Student: The target is a Cro/Cl family transcriptional regulator from Enterobacterales, with this sequence: MLKRDLISHFGTATAAAKALGVSKSTVSLWKEIVPWQYALLAEKQTDGALTFDSKSYDKTNESAA

The starting antibody Fv, numbered sequentially along each chain, is: VH: QVQLVQSGAEVKKPGASVKVSCKAFGYTFTDATIHWVRQAPGQGLEWVGWILIDAAFTNYAQKFQGRVTMTRDTSISTAYMELSRLRSDDTAVYYCARSLNYDEFSRELDYWGQGTMVTVSS VL: DIQMTQSPSSVSASVGDRVTIACRASQSIRSYLNWYQQRPGKAPQLLIYAASSLQSGVPSRFSGSGSGTDFTLTINSLQPEDFATYYCQQSHNSPFTFGGGTKLEIK

In silico complex, binder last:
């Protein structure tokens, strides 16, 4: 799950943080990829409109590409 | 200096419940996920579940679904695991262990509590 | 659920020996494989994460390799403190299952 896709879904980083029940500073500390536990939470909170994709969390696939 | 300190040993009868505590020291409690892992006497390690401390979001092994509840109190940096409808094969040492949230790829259990022995006997 | 199969279940070795422990997953876990050491009466301790990354403070005689389904922990030049039980764990999908363990005993 890309951080930009999470933010775009909710409109702002603040709105995304509120939807997940975390602080905006928590969201701002993430790099390009939403940490996997929060990605699972976001999938649940959006009823699958945002999806957890295990391929996004495979360092070896990114290196091989 | 990271430390997880668990509550003391418990003796329970079948059908009872147990609640084990895990107090965190030396790091920001909400930066981590707490896993619970048990070990029956003379046996291997069995994963029970995790709780994402920040959001109180839980994930349980199917075997424990409906009998286990994981909670936390962020004001005292403490995680809890409650197991209900105990039976003799729940006799085990119960460990809490930490994984950090902020590495998008990190899932390892880097620090463990000392364990809590739970004995279920008639 | 992903089953983790460790082999051997026990091994007898001498100080200075090289020991190899195998771990096999029932389906691909990519590189989401961790190794733990457990000394008698103690909590497990992390040795290796992400299949091959050495945890801080762990001696360089420990190494991990593998990806997909087949993984190996290698201990070069065994020391007296290395006689313990070793567990692999997959952290790819919940439940985060452990292997059955490998007991390393002094010969």
């Amino acid at each position: 799950m890309l951080k930009r896709d999470l933010i775009s879904h909710f409109g702002t980083a603040t709105a995304a943080a509120k939807a997940l029940g975390v602080s905006k500073s928590t969201v701002s500390l993430w790099k390009e990829i939403v940490p996997w536990q929060y990605a699972l939470l976001a999938e649940k909170q959006t009823d699958g409109a945002l999806t957890f994709d295990s391929k996004s969390y495979d360092k070896t696939n990114e290196s091989a590409a | 200096q990271v430390q997880l300190v668990q509550s003391g040993a418990e003796v329970k009868k079948p059908g009872a419940s147990v609640k084990v505590s895990c107090k965190a020291f030396g790091y920001t409690f909400t930066d981590a996920t707490i896993h619970w892992v048990r070990q029956a006497p003379g046996q291997g390690l069995e994963w029970v579940g995790w709780i994402l401390i920040d959001a109180a979001f839980t994930n349980y092994a199917q075997k424990f679904q409906g009998r286990v509840t994981m909670t936390r109190d962020t004001s005292i940096s403490t995680a809890y695991m409650e197991l209900s409808r105990l039976r003799s094969d729940d006799t085990a040492v119960y460990y809490c262990a930490r994984s950090l949230n902020y590495d998008e790829f990190s899932r390892e259990l880097d620090y463990w509590g000392q364990g809590t022995m739970v004995t279920v006997s008639s | 659920d992903i089953q983790m199969t460790q082999s051997p279940s026990s091994v007898s070795a001498s100080v200075g020996d090289r020991v190899t422990i195998a771990c096999r997953a029932s389906q691909s876990i990519r590189s989401y494989l961790n190794w733990y050491q457990q000394r008698p009466g103690k909590a497990p301790q992390l040795l290796i994460y992400a299949a091959s990354s050495l945890q801080s403070g762990v001696p360089s005689r420990f190494s991990g390799s593998g990806s997909g389904t087949d993984f190996t922990l290698t201990i070069n030049s065994l020391q007296p403190e290395d006689f313990a039980t070793y567990y692999c764990q997959q952290s790819h999908n919940s439940p985060f299952t452990f292997g059955g363990g490998t007991k390393l005993e002094i010969k």

Tutor: All the structures and binding outcomes we discuss are computer predictions, not measurements.

Student: The first variant is heavy-chain W50→E. That tryptophan, in CDR-H2, rests against target W36. What happens?

Tutor: It ranks far lower than the starting design, and no reliable bound arrangement emerges. Glutamate probably takes away a broad aromatic contact while putting a charge beside the target's indole ring.

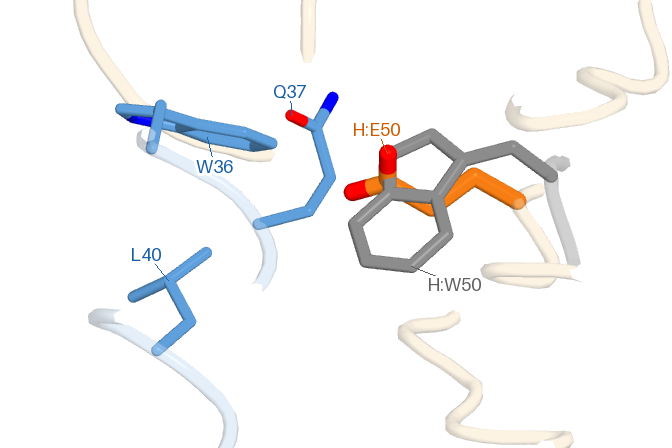
Heavy-chain W50→E near target W36, Q37 and L40, with the old side chain gray, the new one orange and target residues blue. Only one of the repeated predictions is pictured each time, with dashes for its possible hydrogen bonds; the text counts only contacts that most of the models share.

Student: Heavy-chain R107, in CDR-H3, also lies against target W36. What about R107→F?

Tutor: That is predicted to impair binding. The complex is too uncertain to assign new contacts. Arginine can lay its flat, charged tip on an aromatic ring, and a rigid phenylalanine may not reproduce that fit.

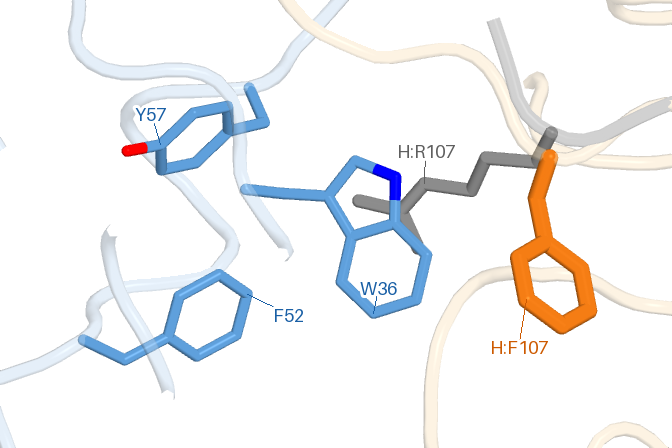
Heavy-chain R107→F with target W36, F52 and Y57.

Student: And heavy-chain F57→I + R107→L? F57, in CDR-H2, touches target L40, L41 and K44, while R107 meets target W36.

Tutor: The pair underperforms badly in silico, with no dependable placement on the target. Both replacements are smaller and may leave gaps, but this variant cannot separate their effects.

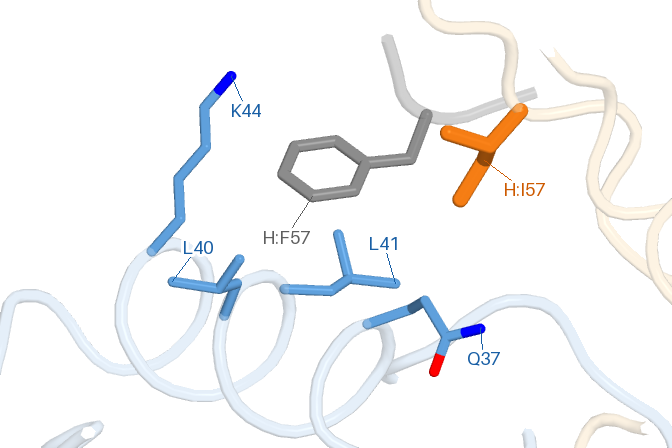
Heavy-chain F57→I with target Q37, L40, L41 and K44.

Student: Next is heavy-chain D54→Y + R107→L. Besides the arginine on target W36, this replaces a CDR-H2 aspartate that contacts target V22 and Y38, hydrogen bonding to the latter.

Tutor: It ranks much lower, and its binding geometry is unresolved. Tyrosine might crowd a site suited to a short hydrogen-bond acceptor, though either substitution could be responsible.

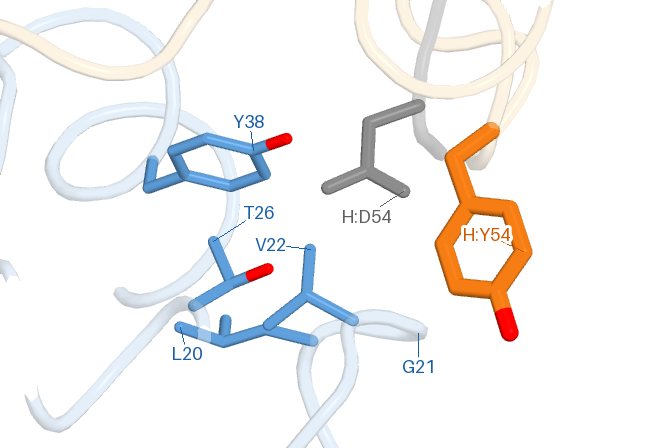
Heavy-chain D54→Y with target L20, G21, V22, T26 and Y38.

Student: Heavy-chain A55, in CDR-H2, only grazes target L20, V22 and L41. How does A55→V fare?

Tutor: It ranks about level, so the starting design remains the current lead. Valine meets target G21, and heavy-chain W50 gains contact with target Q37. However, heavy-chain D54 loses contact with target V22, and heavy-chain N101 loses its hydrogen bond to target Y38. The gains and losses may cancel.

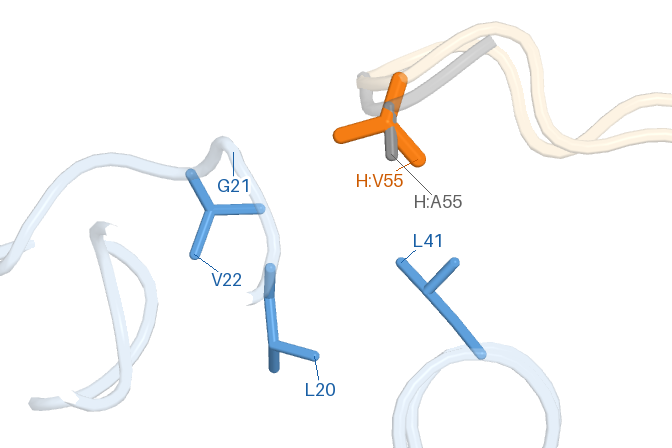
Heavy-chain A55→V with target L20, G21, V22 and L41.

Student: Light-chain Y32, in CDR-L1, leans on target Y57 and hydrogen bonds to its backbone. What does Y32→M do?

Tutor: Predicted binding is essentially unchanged, and the tyrosine stays. Methionine only brushes target Y57, D58 and K59. The contacts don't explain why losing the ring and its hydrogen bond costs so little.

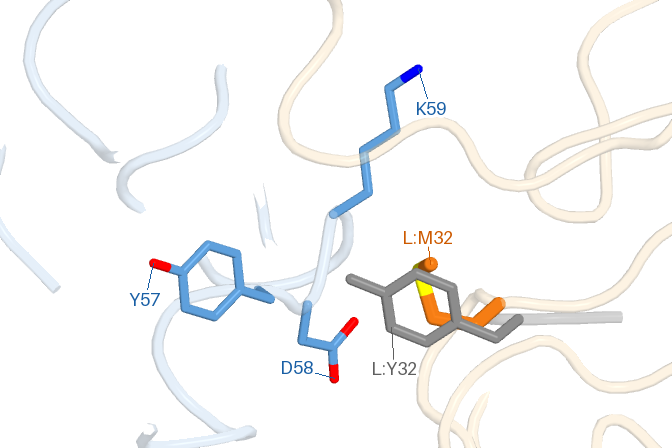
Light-chain Y32→M with target Y57, D58 and K59.

Student: What about heavy-chain A55→D + Y102→S? The alanine skims target L20, V22 and L41, and the tyrosine, in CDR-H3, has no consistent target contact.

Tutor: Together they are predicted to impair binding severely, leaving no trustworthy complex. Aspartate may be unwelcome beside hydrophobic residues that tolerate alanine and valine, or the tyrosine may support its loop's shape. Neither effect is isolated.

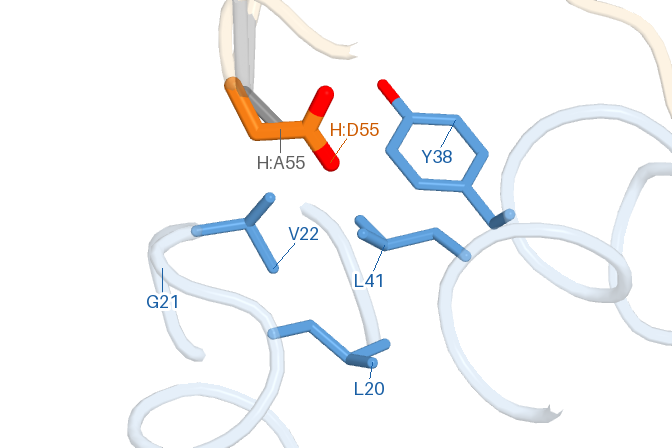
Heavy-chain A55→D laid onto the earlier design's pose, with target L20, G21, V22, Y38 and L41.

Student: Heavy-chain T33, in CDR-H1, hydrogen bonds to target Q37. What happens with T33→Y?

Tutor: This variant underperforms in silico, and its contacts are uncertain. Tyrosine also has a hydroxyl, but holds it much farther from the backbone, probably too far out to preserve that bond.

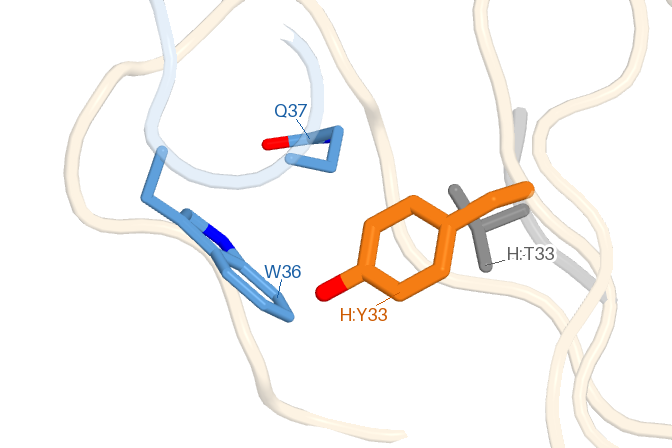
Heavy-chain T33→Y with target W36 and Q37.

Student: And heavy-chain R107→L alone, replacing the arginine against target W36?

Tutor: It ranks lower. Leucine still touches target W36 and heavy-chain W50 picks up target Q37, but heavy-chain N101 loses its hydrogen bond to that glutamine. Since phenylalanine also falls short, hydrophobic contact alone seems unable to replace arginine. Both pairs containing R107→L fall further, suggesting that heavy-chain F57→I and D54→Y each add a cost in that setting.

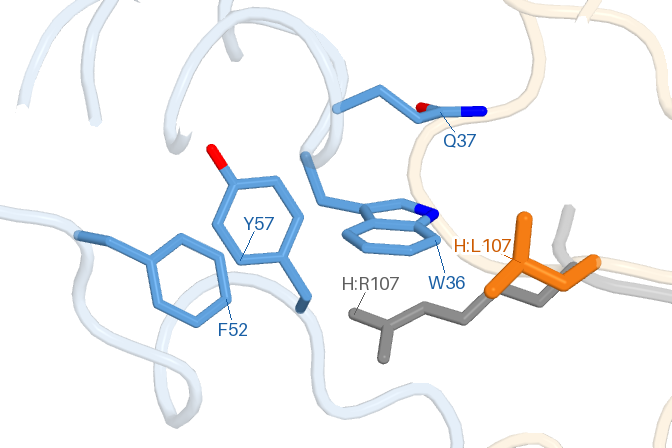
Heavy-chain R107→L with target W36, Q37, F52 and Y57.

Student: Heavy-chain L52, in CDR-H2, sits against target Q37 and Y38. How does L52→G compare?

Tutor: It ranks far below the current lead, with no credible docking arrangement. Removing the side chain likely leaves a cavity, and glycine may also loosen the loop.

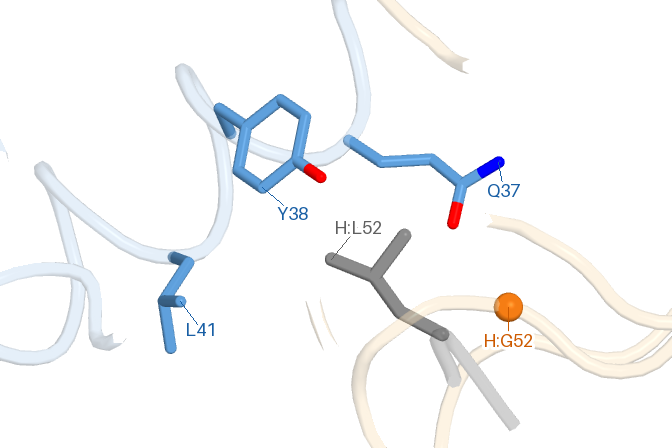
Heavy-chain L52→G with target Q37, Y38 and L41.

Student: Then comes heavy-chain L52→S + light-chain F96→V, changing that same leucine and a CDR-L3 phenylalanine that contacts target W36.

Tutor: The combination is predicted to impair binding sharply, and new contacts cannot be read reliably. Serine, like glycine, may be too small to replace leucine, while valine may cover less of target W36. Their shares of the loss are unknown.

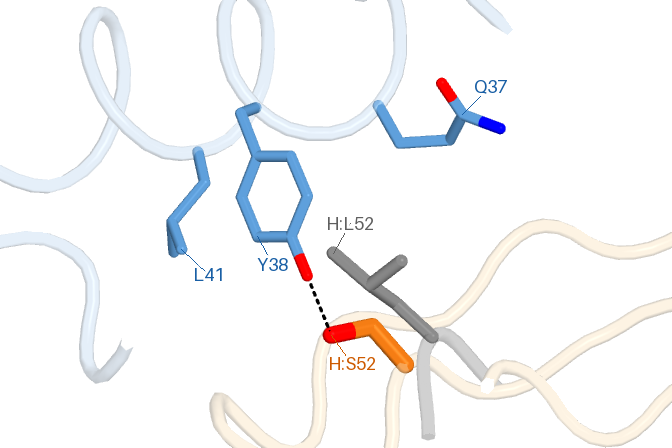
Heavy-chain L52→S with target Q37, Y38 and L41.

Student: Light-chain N93, in CDR-L3, makes no lasting contact with the target. What does N93→P do?

Tutor: It outperforms the starting design in silico and becomes the current lead. Proline settles against target F52. Its nonpolar ring plausibly suits that aromatic side chain, and its restricted backbone may steady the loop.

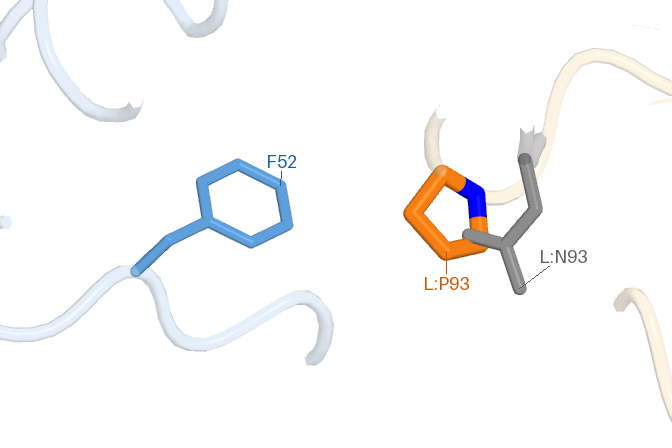
Light-chain N93→P with target F52.

Student: On that background, what about heavy-chain E104→Y? This CDR-H3 glutamate touches target I33.

Tutor: The substitution is predicted to improve binding and is carried forward. Tyrosine lies along target I33, V34 and P35 and hydrogen bonds to the backbone of target K31. Among other shifts, heavy-chain Y102 reaches target P35 and heavy-chain F105 reaches target N61, while heavy-chain S106 loses its backbone hydrogen bond to target W36. A ring with a polar tip probably suits this largely nonpolar loop better than a carboxylate does.

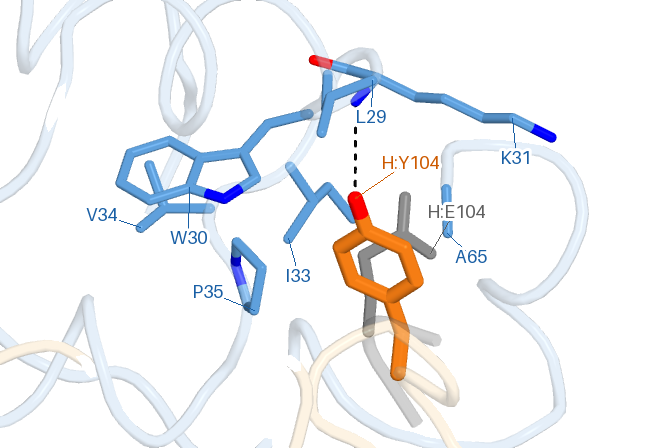
Heavy-chain E104→Y with target W30, K31, I33, V34 and P35 among the residues drawn.

Student: Next is heavy-chain F57→V + light-chain F96→W. The first phenylalanine covers target L40, L41 and K44, and the second meets target W36.

Tutor: Against the current lead, this underperforms heavily in silico, without a convincing bound structure. Valine may be too short to cover the target helix, and tryptophan too bulky for its site. Either could account for the drop.

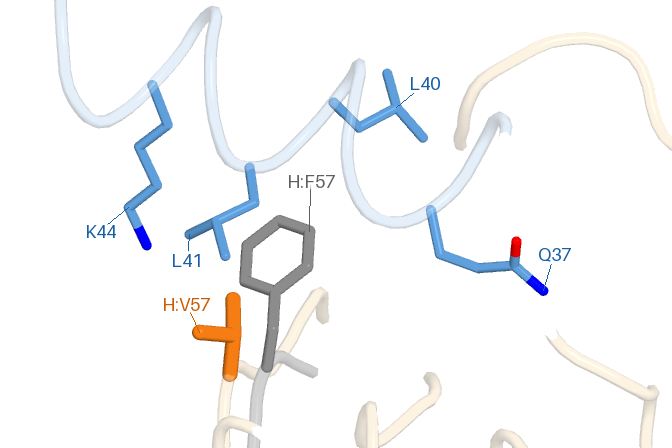
Heavy-chain F57→V with target Q37, L40, L41 and K44.

Student: What of heavy-chain D103→L + light-chain P95→T, in CDR-H3 and CDR-L3? Neither original residue consistently touches the target.

Tutor: The pair ranks higher and joins the current lead. Neither new residue makes steady contact either, while heavy-chain F57 loses target K44 and heavy-chain Y104 loses target V34. The contacts don't explain the gain. Altered loop shape or charge might, but neither substitution can be credited alone.

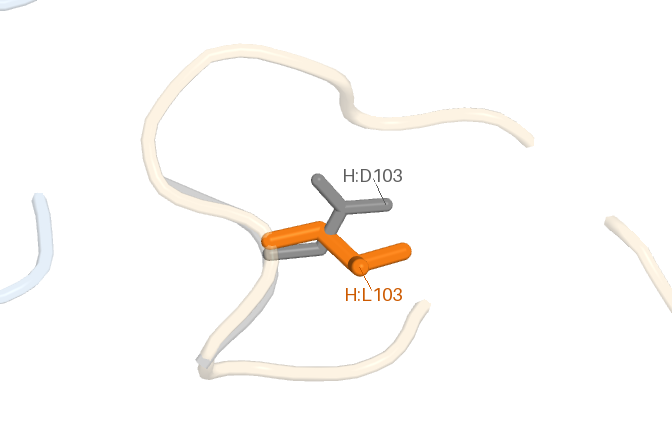
Heavy-chain D103→L, with no target residue close enough to be drawn.

Student: Light-chain S94, in CDR-L3, rests on target L40. How does S94→G fare?

Tutor: It ranks much the same, so serine stays. Glycine makes only glancing contact with target W36 and L40, suggesting that the serine side chain contributes little.

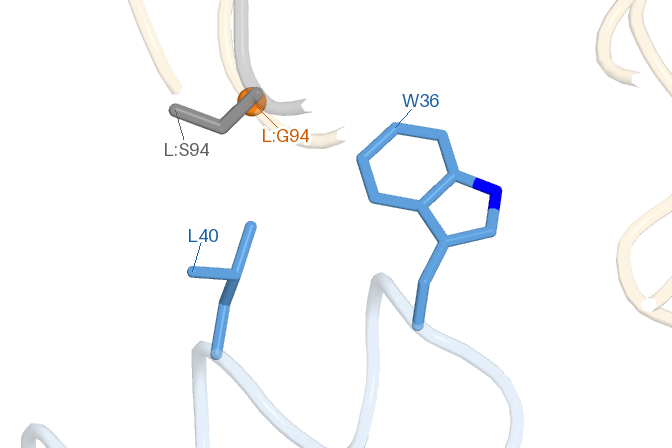
Light-chain S94→G with target W36 and L40.

Student: Which design is best overall?

Tutor: The one carrying heavy-chain D103→L + E104→Y and light-chain N93→P + P95→T. It ranks far higher than the start, with a confidently modelled interface. Its sequence is: VH: QVQLVQSGAEVKKPGASVKVSCKAFGYTFTDATIHWVRQAPGQGLEWVGWILIDAAFTNYAQKFQGRVTMTRDTSISTAYMELSRLRSDDTAVYYCARSLNYLYFSRELDYWGQGTMVTVSS VL: DIQMTQSPSSVSASVGDRVTIACRASQSIRSYLNWYQQRPGKAPQLLIYAASSLQSGVPSRFSGSGSGTDFTLTINSLQPEDFATYYCQQSHPSTFTFGGGTKLEIK

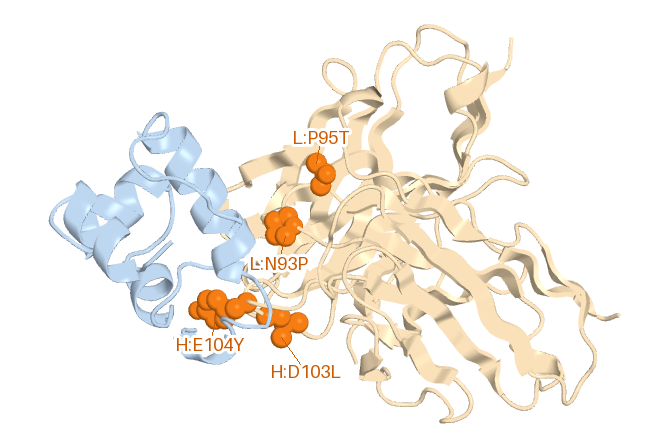
The whole final complex, with the target pale blue, the binder pale orange and side chains that differ from the start as orange spheres.

Student: So what does this target want from a binder?

Tutor: The predictions favor close coverage of the target's helical stretch from W36 to L41. Target W36 is met by the aromatic heavy-chain W50 and light-chain F96, and by heavy-chain R107, where arginine outranks both hydrophobic replacements. Target Q37 and Y38 take nonpolar bulk from heavy-chain L52 and hydrogen bonds from the short, polar heavy-chain T33, D54 and N101. The ring of heavy-chain F57 covers target L40 and L41. The preferences at heavy-chain D54 and F57 and light-chain F96 are less certain, since these change only in pairs, and heavy-chain N101 is never varied.

Around that core, the predictions favor tyrosine at heavy-chain 104, against the target's K31 to P35 loop, and proline at light-chain 93, although its contact with target F52 is not evident in the final complex. They also favor heavy-chain L103 together with light-chain T95, for unclear reasons. Light-chain R30 keeps a salt bridge to target D58, of untested value, while heavy-chain 55 and light-chain 32 and 94 tolerate some change.

What they disfavor is shrinking the core's hydrophobic side chains, replacing heavy-chain W50 with an acid, or putting a bulky ring where heavy-chain T33 hydrogen bonds to target Q37.